# Fitting a minibinder to RimM

How does a small protein hold a surface that is partly greasy and partly polar? On the ribosome maturation factor RimM from Actinomycetota, the site combines strand backbone, nonpolar side chains and loops bearing serines and charges. A partner must cover the nonpolar parts while repaying the polar groups for the water they lose.

The target sequence: MEPERLVVGRIAKAHGIRGEVAIDVLSDEPARFAPGARVFVGERALTVATSRAHHDRLLVRFDDVPDRSAAEALQGAELTIPADEAGALDDEWSFYPHQLAGLTVTDEDGHTLGTMDRVDESPSADLWVVRAHGREVLVPAVRDIVIRVDLDAQTIVLRPPEGLF

The starting binder, 83 residues long: GIFYDGPPVIDGKDEDSIYVDFVVDKSEQSKDGYAVVLVNKDGNTAANSVKSNKPKQTAKIKTKSKDFKPARVFIFKAKAKRQ

Structure prediction before any mutation:
């Protein structure tokens, strides 16, 4: 019998006055705390509104955590997901090629890597073709590389291995 | 990747394809398959994905040129598919 819940992080402290928390990340899934992701404290579901790197931690604001008092109430809490959701972010990855074409592609630090051109299909993962200053870089659409797609910001954020770009 | 044993092996070739072999520990196998990317010294890429229930995986990667010479190999577990 597999474990029902997996610990993916721990809230270290409240940050600022608008409900952000600093999280010690305990997951190797790049999109675990992407906007729209759901995590739990006990049975309470929390949905990520925003996330950004801050030193060696991740600053996250959850939809239902509106101010510092609410964030302070969560200090020390373990963040979990159901074990059957460990790789189940499919609705955040259901994009038509036309939604992706033209998006700015950046790394996690905001450096521009290129522009999304098209999607080429392959047997188990689509290949996102990024135009990077005169080159076509074939990026597998997998969670190890693709951190998030923000259609409002028209941005794709990648964590590519060194040497891919 | 740390989920596969030893370095990937470029094994055999056709005029327009490169074959990449790698072995995945049974406990690390992905039901959604694997993606393989080759990068040459000029920064050009060739890629494909593969899905098999066996530990040994072989990806056939079509290249646009018979002169494509891989300098780096990247392998990832597939976890998401476009819909």
């Amino acid at each position: 019998m597999e474990p029902e819940r997996l610990v993916v992080g721990r809230i270290a402290k409240a940050h600022g006055i608008r409900g952000e928390v600093a999280i010690d990340v305990l997951s190797d899934e790049p999109a675990r705390f992407a906007p729209g992701a759901r995590v739990f404290v006990g049975e309470r579901a929390l949905t990520v509104a925003t996330s950004r790197a801050h030193h060696d931690r991740l600053l996250v604001r959850f939809d239902d955590v509106p101010d510092r008092s609410a964030a302070e109430a969560l200090q020390g809490a373990e963040l979990t997901i159901p074990a059957d959701e460990a790789g189940a972010l499919d609705d955040e990855w259901s994009f038509y090629p036309h939604q992706l074409a033209g998006l700015t592609v950046t790394d996690e630090d905001g450096h521009t890597l290129g522009t999304m051109d098209r999607v080429d299909e392959s047997p188990s993962a689509d290949l996102w073709v990024v135009r990077a200053h005169g080159r076509e870089v074939l990026v597998p659409a997998v969670r190890d590389i693709v951190i998030r797609v923000d259609l409002d910001a028209q941005t794709i954020v990648l964590r590519p291995p060194e040497g891919l770009f | 990747g740390i989920f596969y044993d030893g370095p990937p092996v470029i094994d055999g070739k056709d005029e327009d394809s490169i074959y990449v072999d790698f072995v995945v520990d049974k406990s690390e196998q992905s039901k959604d398959g694997y993606a393989v990317v080759l990068v040459n010294k000029d920064g050009n890429t060739a890629a494909n994905s593969v899905k098999s229930n066996k530990p040994k995986q072989t990806a056939k990667i079509k290249t646009k040129s018979k002169d494509f010479k891989p300098a780096r190999v990247f392998i990832f577990k597939a976890k998401a598919k476009r819909q």

Structures and outcomes alike are computed, with each effect drawn from comparing predicted interfaces, and nothing is measured. Every round makes its replacements on the best design so far and is compared with it.

## The sheet face and the tail

What happens with V39I/R72N? The variant scores about level with the start, which stays in place. On the binder's sheet, Ile39 packs against target Leu164, which valine only grazed. Asn72 gives up arginine's hydrogen bond to the backbone of target Glu162 and its contact with Gly163. Gain and loss may cancel, or both may be minor.

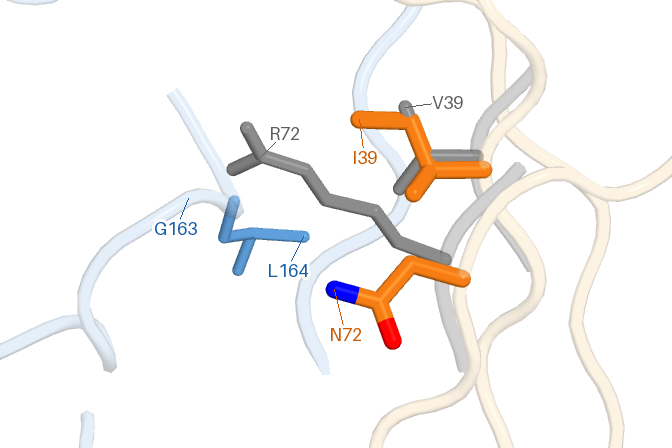
V39I/R72N near target Gly163 and Leu164, with old side chains gray, new ones orange and target residues blue. Here and below, any dashes link polar atoms that lie close in one sampled model; the text follows the consensus of the predictions, so the two can differ.

How does G33V/Q83E fare? It scores below the start. The binder's loop residue Val33 presses on target Ser124, while its terminal Glu83 has no lasting contact. The binder shifts, and its Ser49 loses a hydrogen bond to Ser124 and its Ala78 a contact there. The branched valine may crowd that target loop.

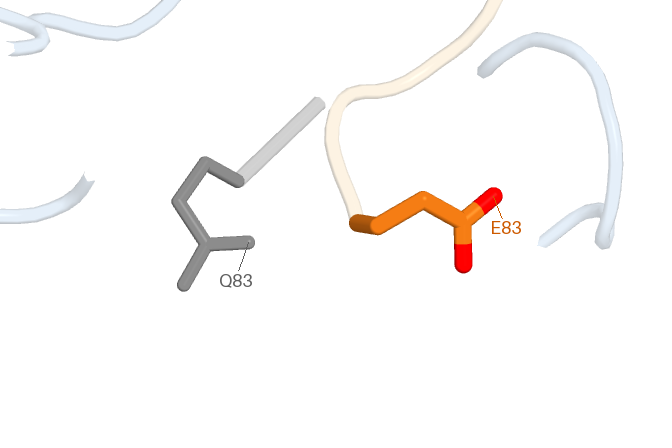
Q83E, with no target residue near enough to draw.

## The strand from Gly43 to Val50 of the binder

What about A47L/S49Q/K77R? This scores far below the start, and no reliable complex is predicted. Binder Ala47 lay against target Leu127 and Leu138, and binder Ser49 hydrogen-bonded to target Ser122, Ser124 and Ala125. Such close quarters probably leave little room for longer side chains, though the change at the peripheral Lys77 cannot be excluded.

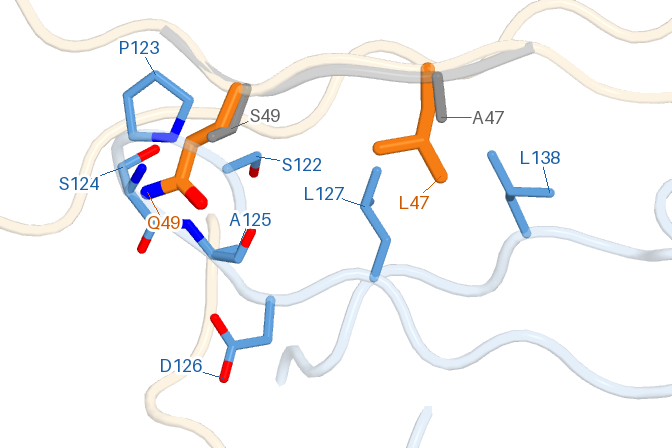
S49Q and A47L beside target Ser122 to Leu127 and Leu138.

Where does A46W/S49K/Q83V land? Far below the start, with the binder's placement uncertain. Binder Ala46 and Gln83 only brushed the target, whereas Ser49 was closely engaged. Lysine is a poor substitute for a short hydroxyl, which makes position 49 a suspect, but the bulky tryptophan could also interfere.

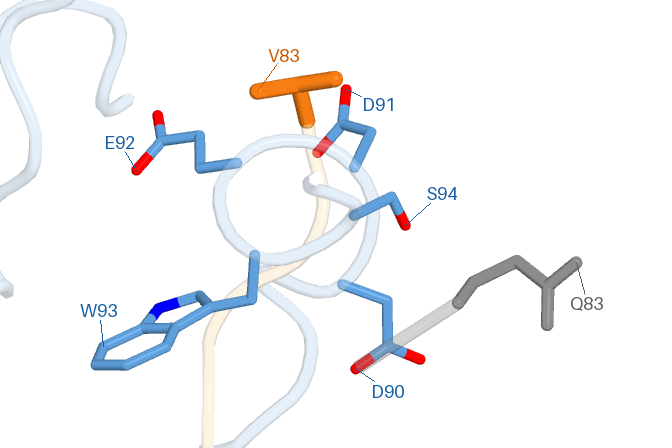
Q83V beside target Asp90 to Ser94.

And V39A/A46K/A78E? The variant scores far below the start. The binder's loop residue Glu78 makes new hydrogen bonds to target Ser124 and Ala125, but Ala39 falls out of contact and Lys46 merely skims target Leu138. Binder Ser49 stops packing on Ser124, and binder Lys64 loses its salt bridge to target Glu136. New hydrogen bonds need not repay what is disturbed around them.

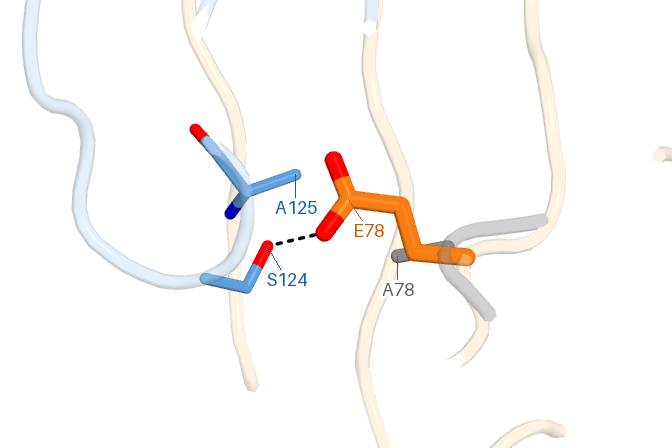
A78E with target Ser124 and Ala125.

What follows from V37I/N48L? It scores below the start. Binder Ile37 rests on target Pro140 as valine did, and Leu48 stays as marginal as asparagine. Binder Ser49 trades its hydrogen bond to the target's Ser124 side chain for a backbone bond to Ser122, and binder Ala78 leaves Ser124. The replacements may slightly reseat the strand.

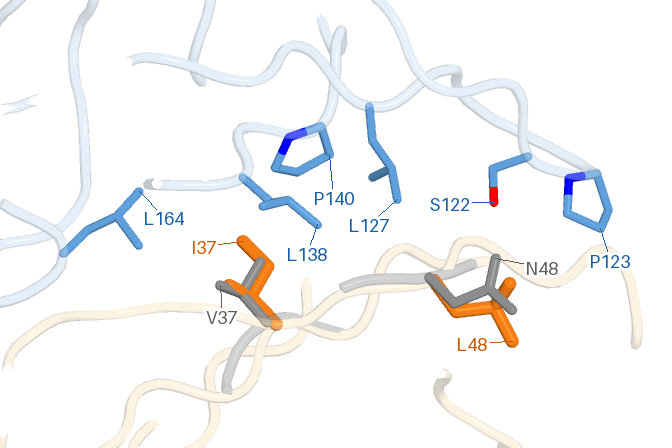
V37I/N48L among target Ser122, Pro123, Leu127, Leu138, Pro140 and Leu164.

## Around the target's Pro140 and Pro161

What does F74S/R82A do? It scores far below the start. On the binder's sheet, Phe74 covered target Pro161, Gly163 and Leu164, while serine hardly reaches Pro161. Losing that nonpolar cover is the likelier cause, since in the tail Ala82 actually gains a contact with target Trp93.

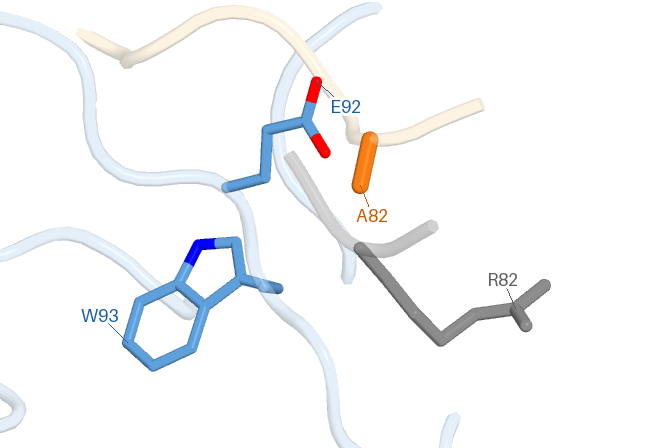
R82A beside target Glu92 and Trp93.

How about A35E/R82Y? The pair scores far below the start and yields no dependable binding geometry. Binder Ala35 sat against target Pro140, while Arg82 had no stable partner. Burying a carboxylate against a proline ring would be costly, a plausible explanation that this pair cannot isolate.

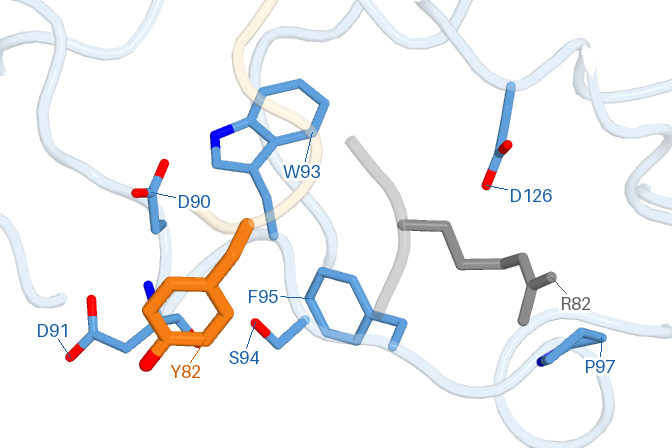
R82Y near target Asp90, Trp93, Phe95, Pro97 and Asp126.

What comes of A46L/K77M? It scores about the same as the start, which is kept. Binder Leu46 only brushes target Leu138, and Met77 only brushes target Asp144. The binder's tail gains contacts as its Lys64 salt bridge and Ala78 contact lapse. Position 46 can therefore take a larger side chain, at least in this pairing.

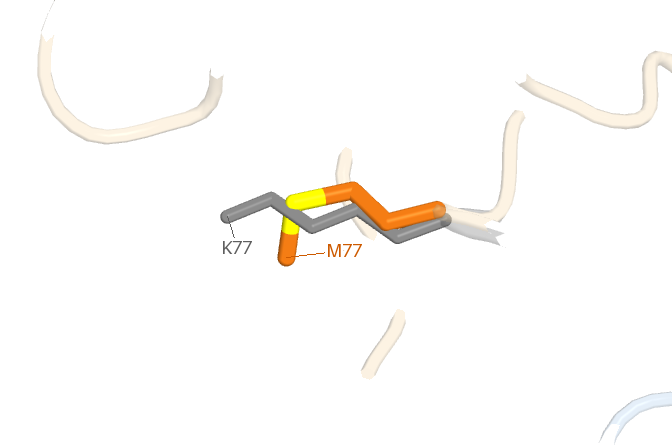
K77M, with no target residue within drawing range.

How does Y34L/V39L/A46P compare? It falls far below the start, and the model cannot place the binder with confidence. All three original residues touched the target only lightly. Proline, however, lacks an amide hydrogen and constrains the backbone, so at position 46 it may distort the binder strand that runs along the target.

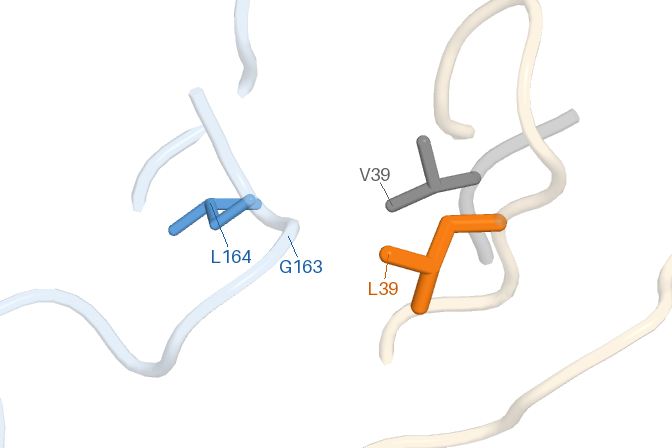
V39L beside target Gly163 and Leu164.

And T45Y/F76I/K81Q? This scores far below the start, with no trustworthy pose. Binder Thr45 hydrogen-bonded to the backbone of target Glu136 and Leu138, and binder Phe76 covered target Pro140, Ile145 and Pro161; Lys81 was marginal. Tyrosine probably cannot fit threonine's place, and isoleucine offers less surface than the ring. Either could explain the result.

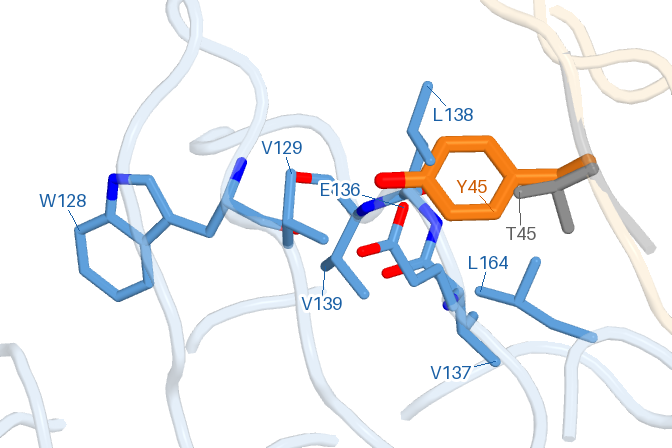
T45Y among target Trp128, Val129, Glu136 to Val139 and Leu164.

## The rim and the binder's own fold

What is the effect of D42E/V50I? It scores above the start and becomes the best design so far. The binder's loop residue Glu42 still just skirts target Arg135, and Ile50 keeps valine's backbone hydrogen bond to target Ser124. These unchanged contacts do not explain the gain, and neither replacement can take sole credit.

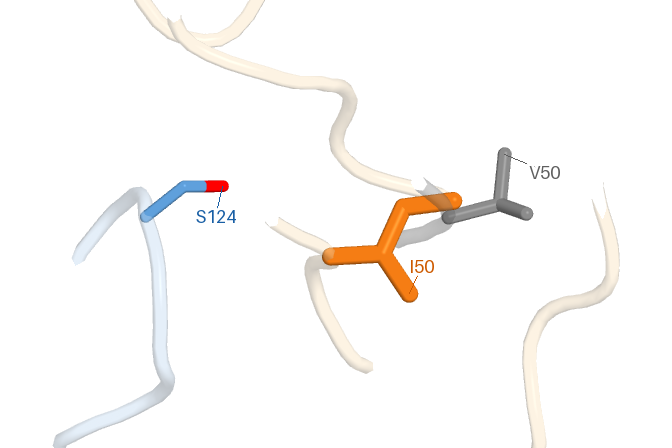
V50I with target Ser124.

What about adding D11N/S52G? The result scores level with the best design so far and is set aside. Neither binder position, one in a strand and one in a loop, holds a contact before or after, which fits the lack of effect.

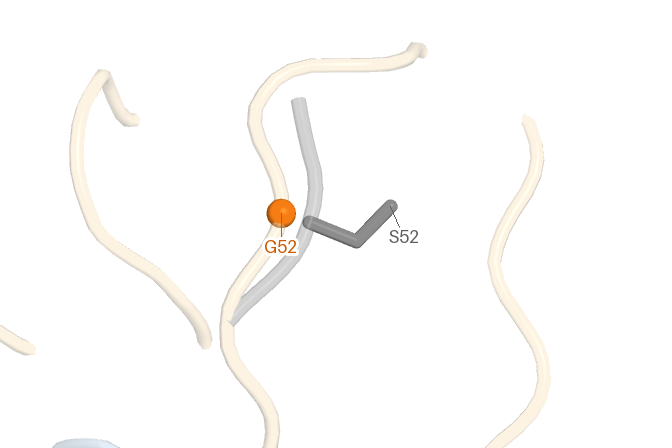
S52G, with no target residue close enough to show.

How does V23I/V36A turn out? It scores below the best design so far. Neither of these binder strand positions engages the target, so contacts offer no explanation. Alanine favors strands less than valine does and may weaken the sheet that presents Ala35 and Val37.

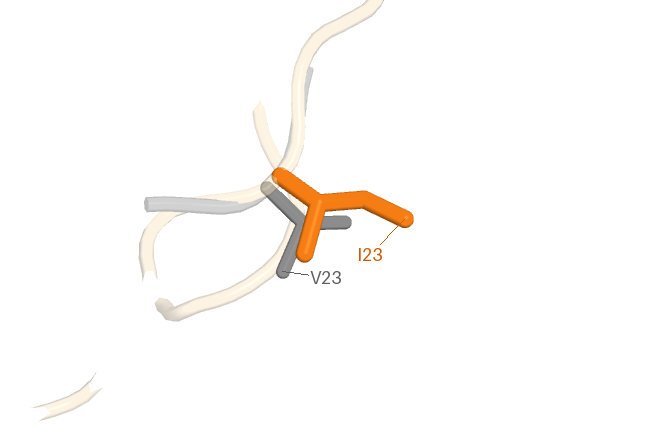
V23I, with no target residue nearby to draw.

Where does N48D/R82K fall? Below the best design so far. Binder Asp48 remains at the fringe of target Ser122, Pro123 and Leu127. In the tail, Arg82 had a backbone hydrogen bond with target Gly87, whereas Lys82 lies against target Ala86. That lost bond may matter, as may the new charge at position 48.

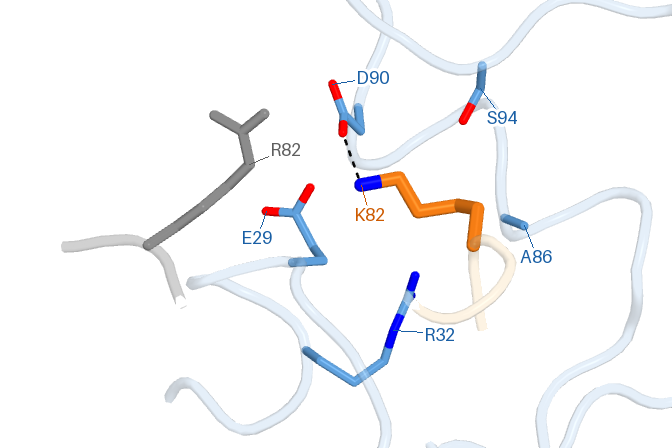
R82K near target Glu29, Arg32, Ala86, Asp90 and Ser94.

What happens with I2P/F3I/A59I? It scores above the best design so far and takes its place. Near the binder's N-terminus, Pro2 packs on target Pro161, where isoleucine had no lasting contact. Ile3 loses phenylalanine's faint touch on target Asp144, and Ile59 stays off the interface. The added nonpolar contact may help, though the other two could act through the fold.

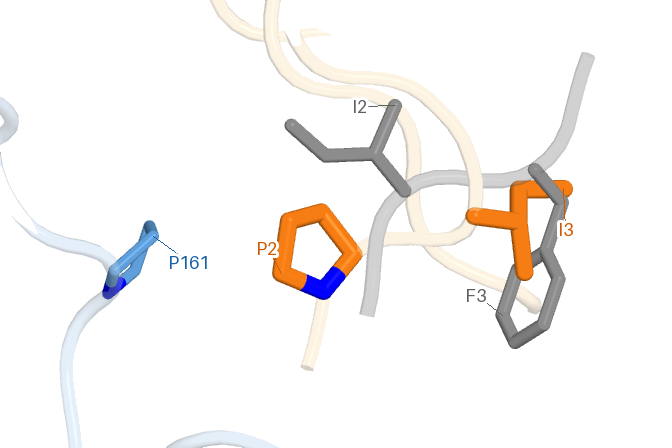
I2P and F3I with target Pro161.

And K13R/E15G? It scores below the best design so far, which stands. Neither binder position contacts the target. Elsewhere, binder Tyr34 gains a backbone hydrogen bond to target Ser124, and binder Lys81 a salt bridge to target Asp126, so the contacts leave the decline unexplained.

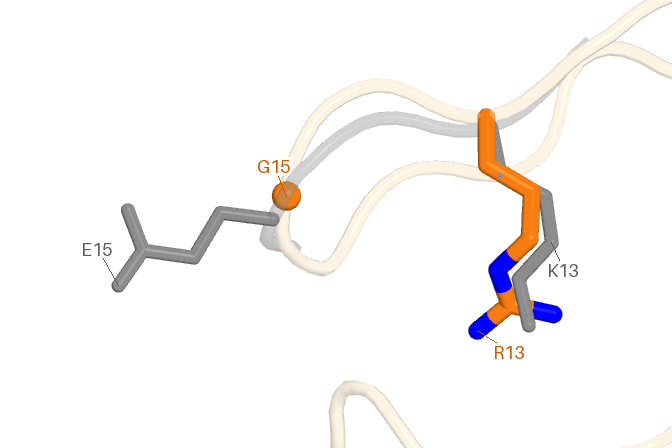
K13R/E15G, with no target residue close enough to appear.

## The complex as a whole

The best design overall carries I2P/F3I/D42E/V50I/A59I. It scores far above the start, and its interface is predicted with confidence.

Its sequence: GPIYDGPPVIDGKDEDSIYVDFVVDKSEQSKDGYAVVLVNKEGNTAANSIKSNKPKQTIKIKTKSKDFKPARVFIFKAKAKRQ

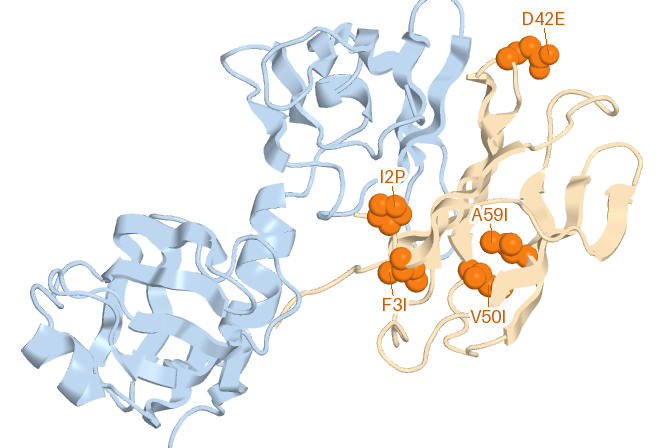
The whole final complex, with the target pale blue, the binder pale orange and side chains that differ from the start as orange spheres.

So what does RimM want from a binder? The predictions favor a strand that meets the target's backbone and serine loop with compact side chains. Binder Gly43 and Thr45 hydrogen-bond along target Arg135 to Leu138, Ala47 fits against target Leu127 and Leu138, and Ser49 and the backbone of Ile50 engage the loop around target Ser124.

Beside that strand, they favor nonpolar cover. Binder Ala35 and Val37 sit on target Pro140, the rings of Phe74 and Phe76 span the target patch from Pro140 and Ile145 to Pro161 and Leu164, and Pro2 adds to its edge. At the rim, binder Lys64 and Arg82 pair with target Glu136 and Glu29, though the Lys64 bridge can lapse with little net effect.

The predictions argue against bulk at binder positions 45, 47 and 49, charge at 35, proline at 46 and loss of either phenylalanine ring. Each warning is an inference from combined replacements. The designs they favor keep this central fit intact and differ at its margins and in the supporting fold.